# Reading an antibody interface, edit by edit

The target is a core-binding (CB) domain-containing protein from Lachnospiraceae, possibly a single domain of the full protein.

Target sequence: MNEHLSAFVGYLTDKEKSKSTIESYTRYVKKFLKYVDGNEITKELVMQYRELLERKGSAYSTINLILISINCYFLILEFDLKITD

The binder is an antibody Fv with heavy and light variable domains, numbered sequentially along each chain rather than by an antibody scheme.

Starting design: VH: EVQLQESGPSLVKPSQTLSLTCSVTGDSVTSRKRSWIRKFPGNKLEYMGYIRKDGDTYYHPSLKSRISITRDTSKNQHYLQLSSVTTEDTATYYCANGSLAYWGEGTLVTVSA VL: DIVLTQSPATLSVTPGDSVSLSCRASQSVDVFLHWYQQKSHESPRLLIKYITTLESGIPSRFSGSGSGTDFTLSINSVETEDFGMYFCQQSDEDPSTFGGGTKLEIK

The two are predicted to dock like this:
């Protein structure tokens, strides 16, 4: 888990994202992983998390950034762990 | 059906080690994060710590020098040990899964001379 | 540690009343706020996870709302089996913490 987060930060750095963007995306991914709580990550779980954020009243733009961060993190996982879907 | 059951002594003397067992049925002890929670007199709940699926542990900082959470996959059990107990450790002790959706029945442990 | 303050400490109601129980966090806990019921001589029972998600088998008269630091458990038309203690719990930061509880009792 820590190795994958370090790879994620490295990826964002290589894409020349600002420090504040890197911090925000990393925080979003950490919160999602806490929600996952060690369970298998599936499309259904991500959709449940999205629904939760909507019911909590999070702004659409915030939810979109969270989902972008999660998707970006999955790309790193796919590269390292051969996770597809 | 998943069931959790605590067992161990109901009375422990100060300075001794409190040892409790959580027996798990209907689920593997390694399939989920396993937690210990205690409820003090006066309805105060404290999350004591947990053991993750991979075996790593987390302990409440106030307990870190005295607490140990372990497990035995062959017996499908996990354990709490709390050393150097005082009367302030008197509480009902619960084991639970990591999501706290399943709780044991709880066991009252009194620390008294 | 994140402190969760529940109010009121005791709520006396007649069956059929609708009630709201408050939980306030000392800092944001994001979505990681959960509600439990504990009746006398029983173990805690998870009611609502992640602010709003009703646990399987929990009656629909229970609902949760809130965000950030202010959270509410609502019971629409209290039934006799609902009397007991109610606790909130945050799992955003370790150590996870519980509120001090609200006792729901018959008037």
């Amino acid at each position: 888990m820590n190795e994958h987060l370090s790879a994620f930060v490295g990826y964002l750095t290589d894409k020349e994202k600002s420090k504040s963007t890197i911090e925000s995306y990393t925080r979003y991914v950490k919160k999602f992983l806490k929600y996952v709580d060690g369970n298998e990550i599936t499309k259904e779980l991500v959709m449940q998390y999205r629904e939760l954020l909507e019911r909590k009243g999070s702004a659409y733009s915030t939810i979109n950034l969270i989902l972008i961060s999660i998707n970006c993190y999955f790309l790193i996982l796919e590269f390292d762990l051969k996770i597809t879907d | 059906e998943v069931q959790l059951q605590e067992s161990g002594p109901s009375l422990v003397k100060p300075s001794q080690t409190l040892s409790l067992t959580c027996s798990v049925t209907g689920d593997s002890v390694t399939s989920r994060k396993r937690s210990w929670i205690r409820k003090f007199p006066g309805n105060k709940l404290e999350y004591m710590g947990y053991i993750r699926k991979d075996g790593d542990t987390y302990y409440h900082p106030s307990l870190k020098s005295r607490i140990s959470i372990t497990r035995d996959t062959s017996k499908n059990q996990h354990y709490l040990q709390l050393s150097s107990v005082t009367t302030e450790d008197t509480a009902t002790y619960y084991c639970a899964n990591g999501s706290l959706a399943y709780w044991g029945e709880g066991t009252l442990v009194t620390v008294s001379a | 540690d994140i402190v969760l303050t529940q109010s009121p400490a005791t709520l006396s109601v007649t069956p059929g009343d609708s009630v709201s129980l408050s939980c306030r966090a000392s800092q944001s806990v994001d979505v990681f706020l959960h509600w439990y019921q504990q009746k006398s001589h029983e173990s805690p029972r998870l009611l609502i996870k992640y602010i709003t998600t009703l646990e399987s088998g929990i009656p629909s008269r229970f609902s949760g709302s809130g965000s950030g630091t202010d959270f509410t458990l609502s019971i629409n038309s209290v039934e006799t089996e609902d009397f007991g203690m109610y606790f909130c719990q945050q799992s955003d930061e370790d150590p996870s913490t519980f509120g001090g509880g609200t006792k729901l009792e018959i008037k």

The site on the target comprises Lys31, Lys34, Tyr35, Tyr49, Leu52, Leu53, Arg55 and Lys56 in helices, plus Asp37 and Gly38 in a loop. At the start, the light chain meets the helices, while heavy Lys33 forms a salt bridge with target Asp37 and heavy Lys53 hydrogen-bonds to the backbone of target Gly38.

All structures and binding effects here are computed, and would need experiments to confirm them. Each round is compared with the parent, the best design so far, and its edits carry forward only if they improve on it.

## Round 1

True or false: the variant with light V31I and Y50F binds less tightly than the parent.

Prediction: False; it is expected to bind more tightly. In CDR-L1, light Val31 touches target Leu52 and Lys56, whereas the longer Ile31 reaches Tyr49 and Lys56. In CDR-L2, light Phe50 keeps the tyrosine's contacts with target Tyr35 and Leu52. Light Asp30 loses its nonpolar contact with target Lys31. A more hydrophobic surface plausibly suits this patch, though the round cannot divide the credit. Both edits carry forward.

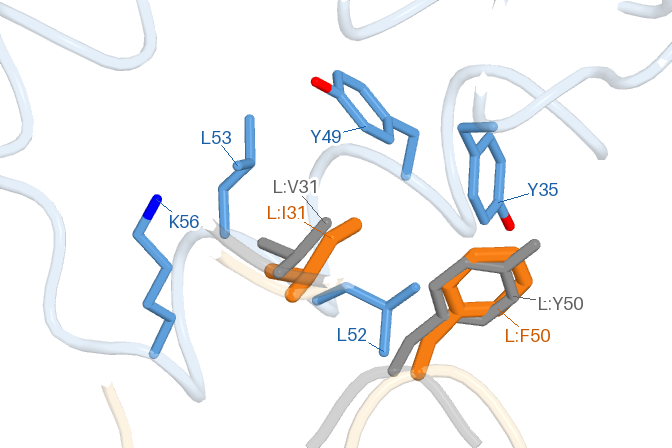
Light V31I and Y50F are shown near target Tyr35, Tyr49, Leu52 and Lys56, with old side chains gray, new ones orange and target residues blue. In every panel, a dashed line is a polar contact in that particular model; a bond that most other predictions lack is treated as absent in the text.

## Round 2

Does light T52I improve affinity for the target?

Prediction: No, modelled affinity is steady. Light Thr52 in CDR-L2 hydrogen-bonds to target Arg55. Isoleucine makes a backbone hydrogen bond to that residue and rests against both it and Leu52. Light Asp30 regains contact with target Lys31 but loses its salt bridge to Lys56, so gains and losses may cancel. The parent stays.

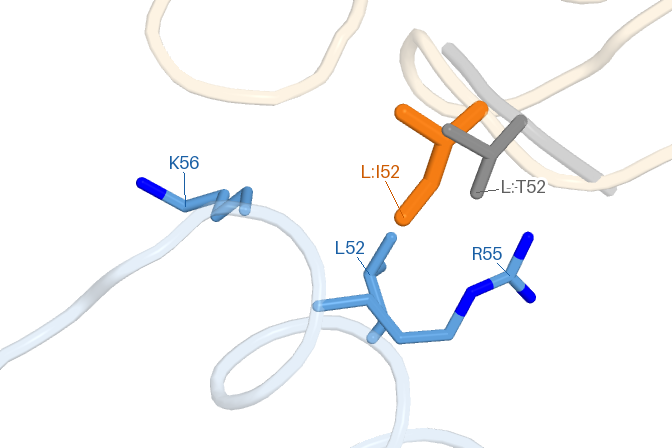
Light T52I is shown with target Leu52, Arg55 and Lys56.

## Round 3

Should we worry that light F50I and T52Y might wreck binding?

Prediction: Yes, binding is predicted to worsen greatly. The parent's light Phe50 lies against target Tyr35 and Leu52, and light Thr52 bonds to Arg55. The variant cannot be placed reliably, so its contacts are unknown. Losing one ring or crowding in another could be responsible.

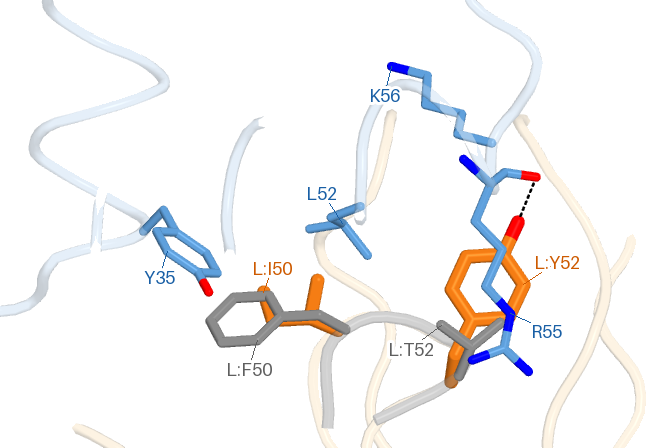
Light F50I and T52Y are shown with target Tyr35, Leu52, Arg55 and Lys56.

## Round 4

True or false: the light I51M variant binds less tightly than the parent.

Prediction: False; computed binding is tighter. Light Ile51 in CDR-L2 has no lasting contact with the target, but methionine settles against Arg55 and Lys56. Light Asp30 also gains nonpolar contact with target Lys56. The long, flexible methionine probably reaches the hydrocarbon stems of these basic residues where branched isoleucine falls short. The edit carries forward.

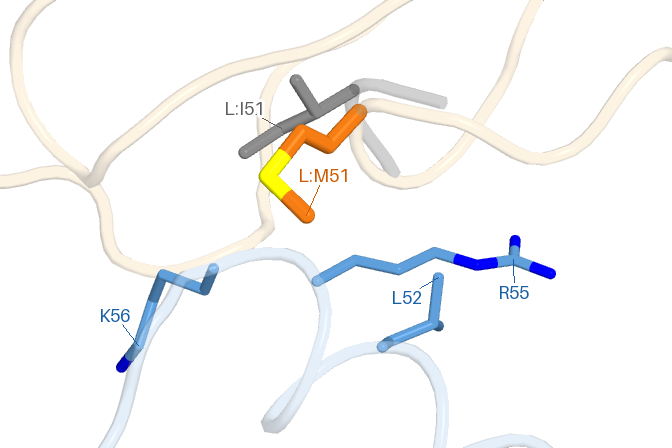
Light I51M is shown with target Leu52, Arg55 and Lys56.

## Round 5

Do heavy R32Q and light F50Y together improve affinity?

Prediction: No, predicted affinity drops. Heavy position 32 in CDR-H1 makes no stable contact as either residue. Light Tyr50 keeps the ring contacts with target Tyr35 and Leu52 and adds a hydrogen bond to the Tyr35 backbone. However, light Asp30 loses its salt bridge to target Lys31 and its nonpolar contact with Lys56, and light Met51 leaves Arg55. These losses may outweigh the new bond, but neither edit is isolated.

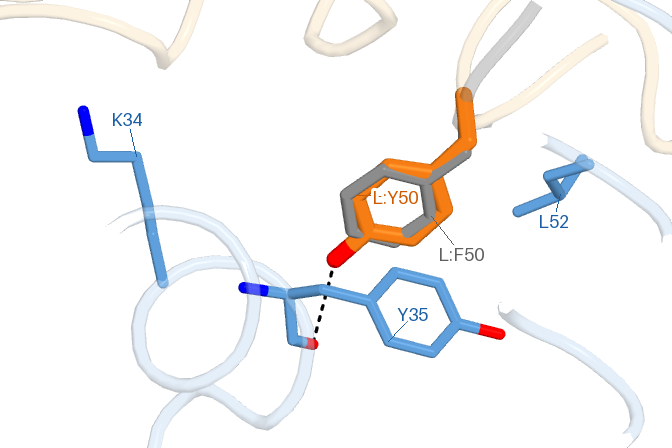
Light F50Y is shown with target Lys34, Tyr35 and Leu52.

## Round 6

Is there reason to fear for binding with heavy D56S and light F50Y?

Prediction: Yes, binding is expected to weaken. Heavy position 56 in CDR-H2 engages the target neither before nor after. Light Tyr50 again touches target Tyr35 and Leu52 and bonds to the Tyr35 backbone. The contacts do not explain the decline, although partly burying a hydroxyl can cost more than its hydrogen bond repays.

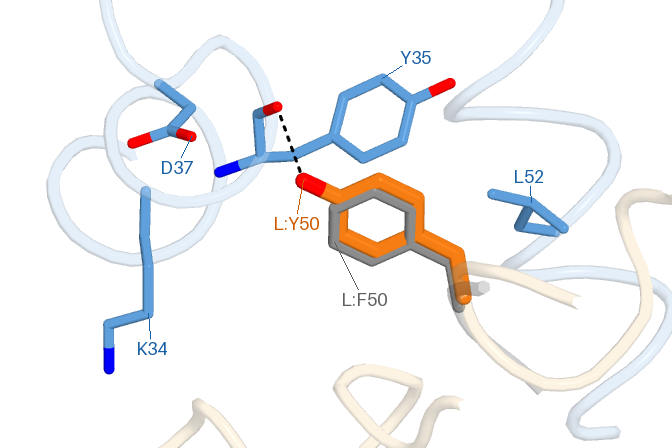
Light F50Y is shown with target Lys34, Tyr35, Asp37 and Leu52.

## Round 7

True or false: the variant with light I31W and F32Q binds less tightly than the parent.

Prediction: True; modelled binding is far weaker. In the parent's CDR-L1, Ile31 now touches target Tyr49, Leu52 and Lys56, while Phe32 covers target Lys31, Lys34 and Tyr35. No dependable arrangement emerges for the variant. Tryptophan may be too bulky, glutamine may be a poor substitute for a nonpolar ring, or both.

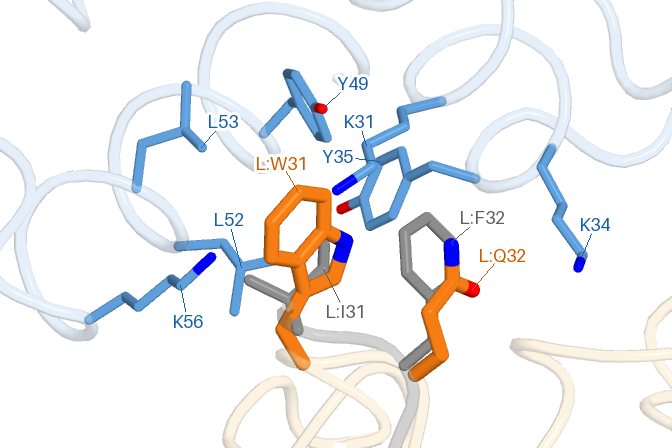
Light I31W and F32Q are shown with target Lys31, Lys34, Tyr35, Tyr49, Leu52 and Lys56.

## Round 8

Can light D92E raise affinity?

Prediction: No, computed affinity falls. Like light Asp92 in CDR-L3, glutamate forms salt bridges with target Lys31 and Lys34 and a backbone hydrogen bond to Lys34. Elsewhere, light Met51 loses touch with target Arg55. The longer side chain may shift the binder slightly, suggesting that length matters here as well as charge.

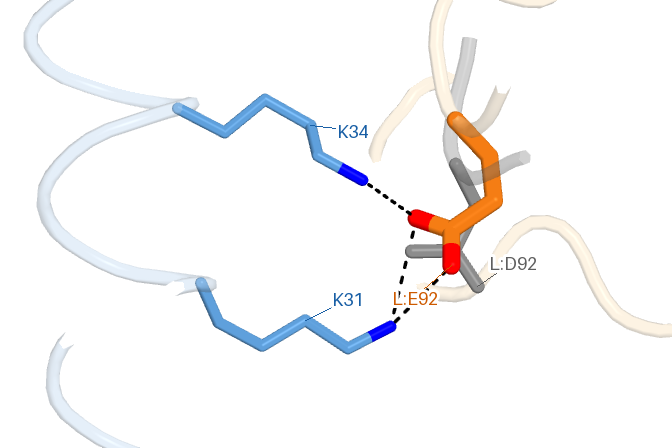
Light D92E is shown with target Lys31 and Lys34.

## Round 9

Should light M51I and S96P make us uneasy about binding?

Prediction: Yes, binding is predicted to suffer. Returning to isoleucine removes light Met51's contacts with target Arg55 and Lys56, and light Thr52 no longer rests against Arg55. Light position 96 in CDR-L3 has no persistent contact either way. Round 4 points to the loss of methionine as a likely cause, though proline may contribute.

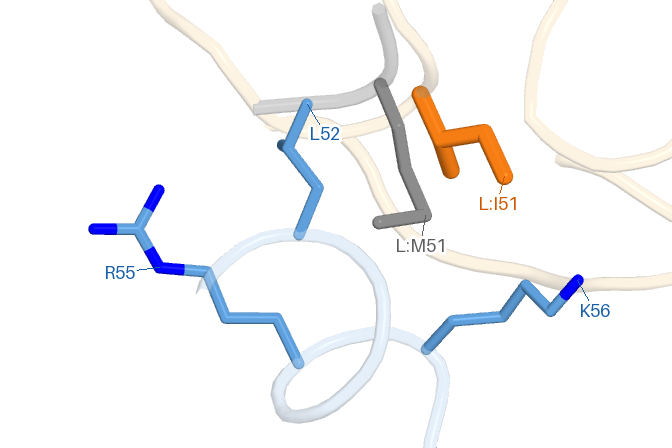
Light M51I is shown with target Leu52, Arg55 and Lys56.

## Round 10

True or false: the heavy D56S variant binds less tightly than the parent.

Prediction: False; expected binding is roughly equal. Neither aspartate nor serine holds a contact with the target, and the parent stays. Since this edit is neutral alone, the decline in round 6 most likely comes from light F50Y.

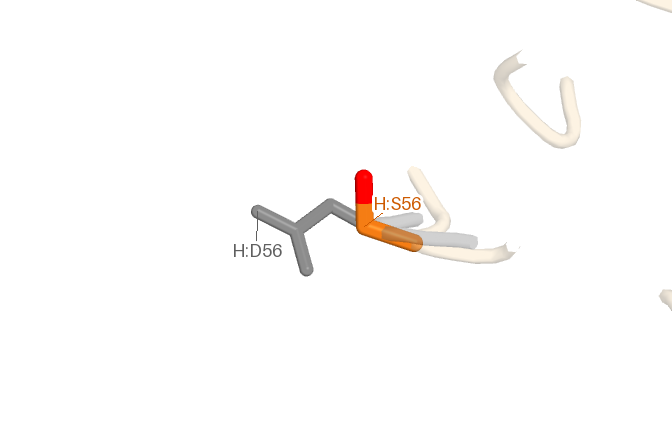
Heavy D56S is shown, with no target residue near enough to draw.

## Round 11

Does combining light F50Y and E93D improve affinity?

Prediction: No, modelled affinity declines. Light Tyr50 retains the contacts with target Tyr35 and Leu52, this time without a hydrogen bond. Light position 93 in CDR-L3 has no regular partner as either acid. An unpaired hydroxyl at a hydrophobic patch could be costly, but an effect of E93D cannot be excluded.

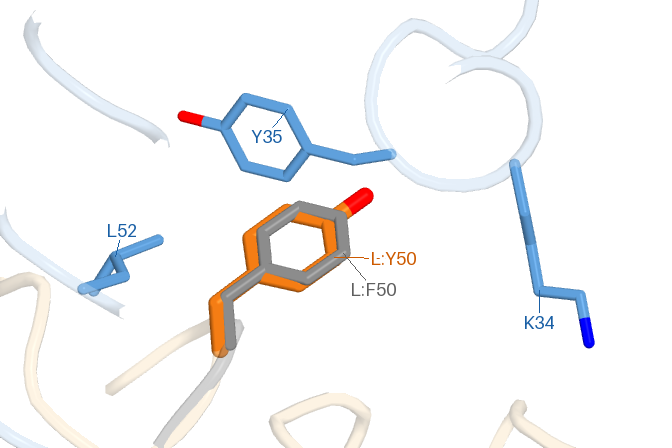
Light F50Y is shown with target Lys34, Tyr35 and Leu52.

## Round 12

Might heavy D54S with light F50Y damage binding?

Prediction: Yes, binding is computed to be much worse. In the parent, heavy Asp54 in CDR-H2 has no stable target contact, while light Phe50 meets Tyr35 and Leu52. The variant's position on the target is too uncertain to read. Tyrosine is a suspect, but the contacts cannot explain the size of the fall.

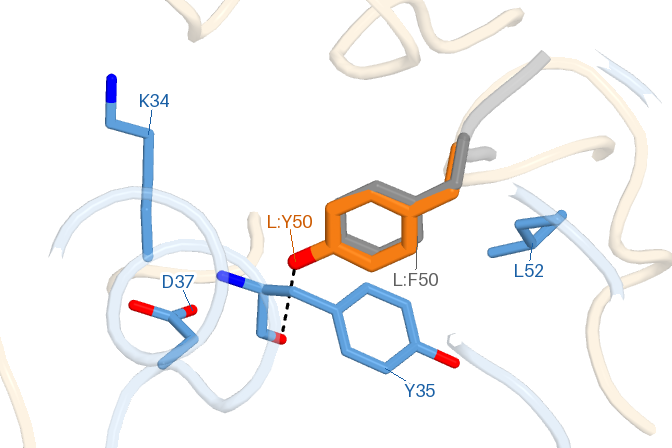
Light F50Y is shown with target Lys34, Tyr35, Asp37 and Leu52.

## Round 13

True or false: the light D92Y variant binds less tightly than the parent.

Prediction: True; it is expected to bind far less tightly. Light Asp92 pairs with target Lys31 and Lys34, and with tyrosine there the model finds no convincing complex. A bulky, neutral ring cannot form those salt bridges, which probably anchor CDR-L3.

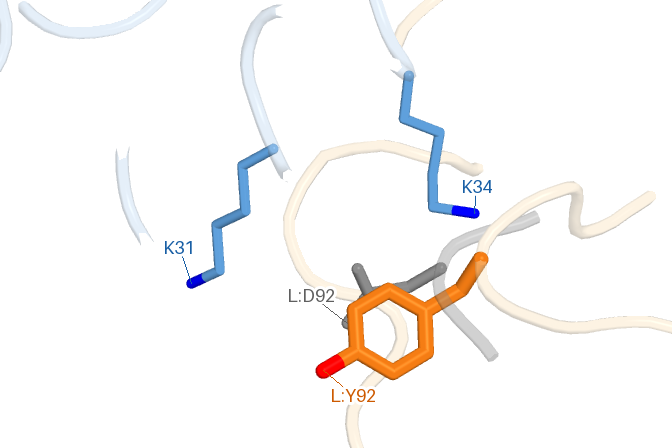
Light D92Y is shown with target Lys31 and Lys34.

## Round 14

Will light T53Y improve affinity?

Prediction: No, predicted affinity is lower. Light Thr53 in CDR-L2 only grazes target Leu52. Tyrosine lies against target Gln48 and Leu52 and hydrogen-bonds to Glu51 and the Gln48 backbone. These added contacts do not account for the result, and show that a larger interface need not be a better one.

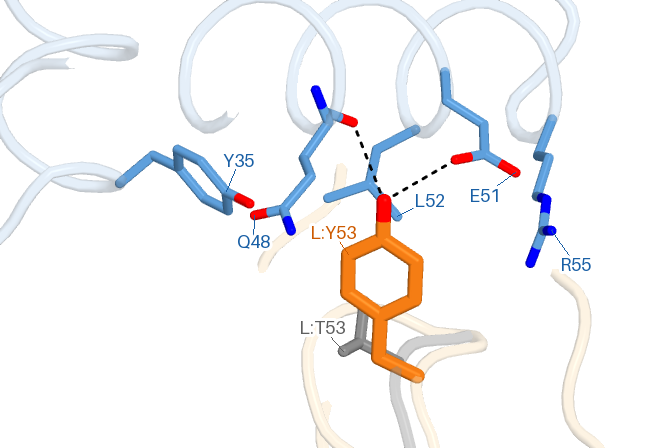
Light T53Y is shown with target Gln48, Glu51, Leu52 and Arg55.

## Round 15

Should we be concerned about binding with light I31Q and T52E?

Prediction: Yes, modelled binding deteriorates sharply. The parent's light Ile31 nestles against target Tyr49, Leu52 and Lys56, and light Thr52 both touches and bonds to Arg55. The variant has no trustworthy placement. Glutamate might seem a natural partner for arginine, but either it or a polar glutamine in the hydrophobic patch could disrupt the fit.

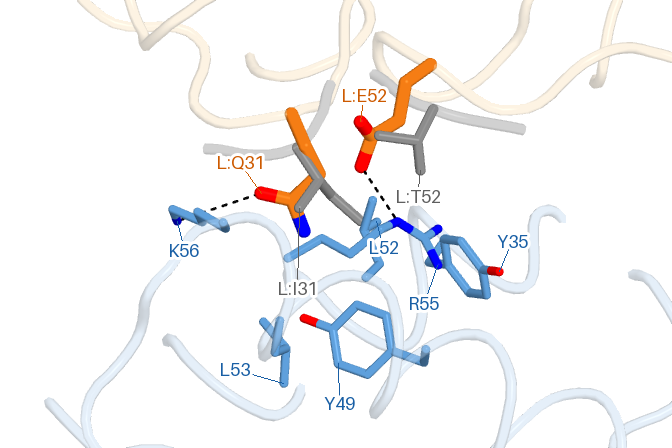
Light I31Q and T52E are shown with target Tyr49, Leu52, Arg55 and Lys56.

## Round 16

True or false: the variant with heavy D54S and D56S binds less tightly than the parent.

Prediction: False; it is predicted to bind more tightly. Neither CDR-H2 position keeps a target contact before or after, so any explanation is indirect, perhaps involving reduced negative charge or loop shape. Because D56S alone is neutral, the gain seems to need D54S, possibly only in combination. Both edits carry forward.

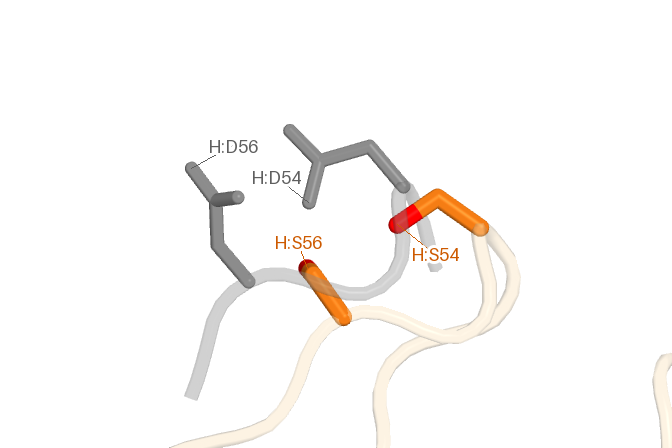
Heavy D54S and D56S are shown, with no target residue within drawing range.

## Round 17

Do light F50Y and M51I improve affinity?

Prediction: No, computed affinity drops steeply. Light Tyr50 keeps the contacts with target Tyr35 and Leu52. Light Met51 rests against target Arg55 and Lys56, whereas isoleucine merely brushes Lys56. Earlier rounds count against each edit, so their costs probably combine.

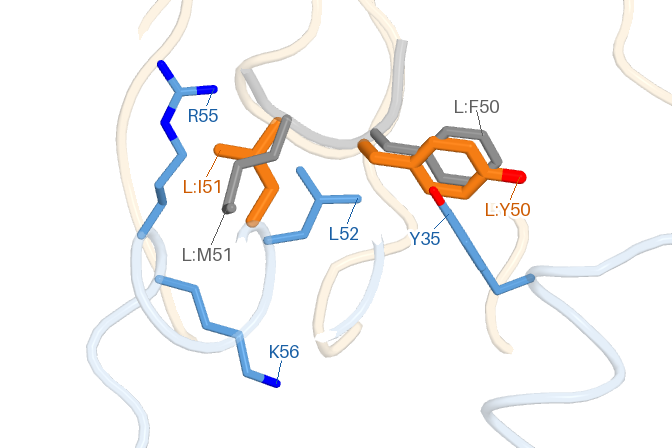
Light F50Y and M51I are shown with target Tyr35, Leu52, Arg55 and Lys56.

## What the target wants

The best design overall comes from round 16 and carries light V31I, Y50F and I51M with heavy D54S and D56S. It is predicted to bind far better than the start, with moderate confidence in the modelled interface.

Final design: VH: EVQLQESGPSLVKPSQTLSLTCSVTGDSVTSRKRSWIRKFPGNKLEYMGYIRKSGSTYYHPSLKSRISITRDTSKNQHYLQLSSVTTEDTATYYCANGSLAYWGEGTLVTVSA VL: DIVLTQSPATLSVTPGDSVSLSCRASQSVDIFLHWYQQKSHESPRLLIKFMTTLESGIPSRFSGSGSGTDFTLSINSVETEDFGMYFCQQSDEDPSTFGGGTKLEIK

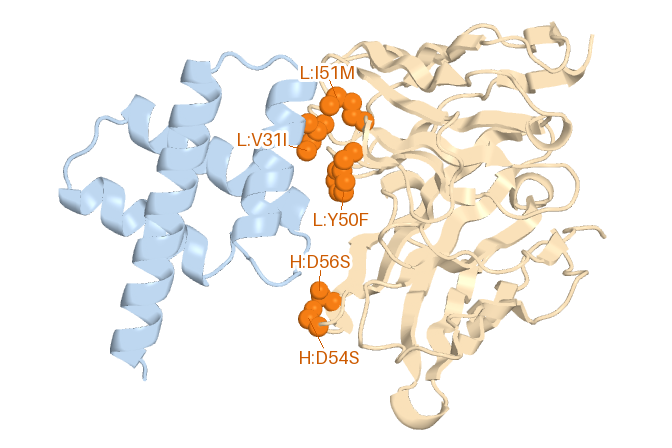
The final complex is shown with the target pale blue, the binder pale orange and side chains that differ from the start as orange spheres.

The predictions favor a hydrophobic light-chain center flanked by acids. Light Ile31 meets target Tyr49, Leu52 and Lys56, light Phe32 covers target Lys31, Lys34 and Tyr35, and light Phe50 lies against target Tyr35 and Leu52. Light position 51 prefers flexible methionine to isoleucine for reaching target Arg55 and Lys56. Light position 52 accepts threonine or isoleucine.

At the edges, light position 92 favors short, acidic aspartate for target Lys31 and Lys34. Light Asp30 pairs with target Lys56 and heavy Lys33 with target Asp37, though neither is tested by an edit. Serines at heavy 54 and 56 are favored together, without direct contact.

The predictions argue against tyrosine at light 50, even when it gains a hydrogen bond, against tyrosine at light 53, and against glutamate or tyrosine at light 92. Bulky or polar replacements at light 31, 32 and 52 are tested only in pairs, but all those variants fare very poorly in the models and are best avoided.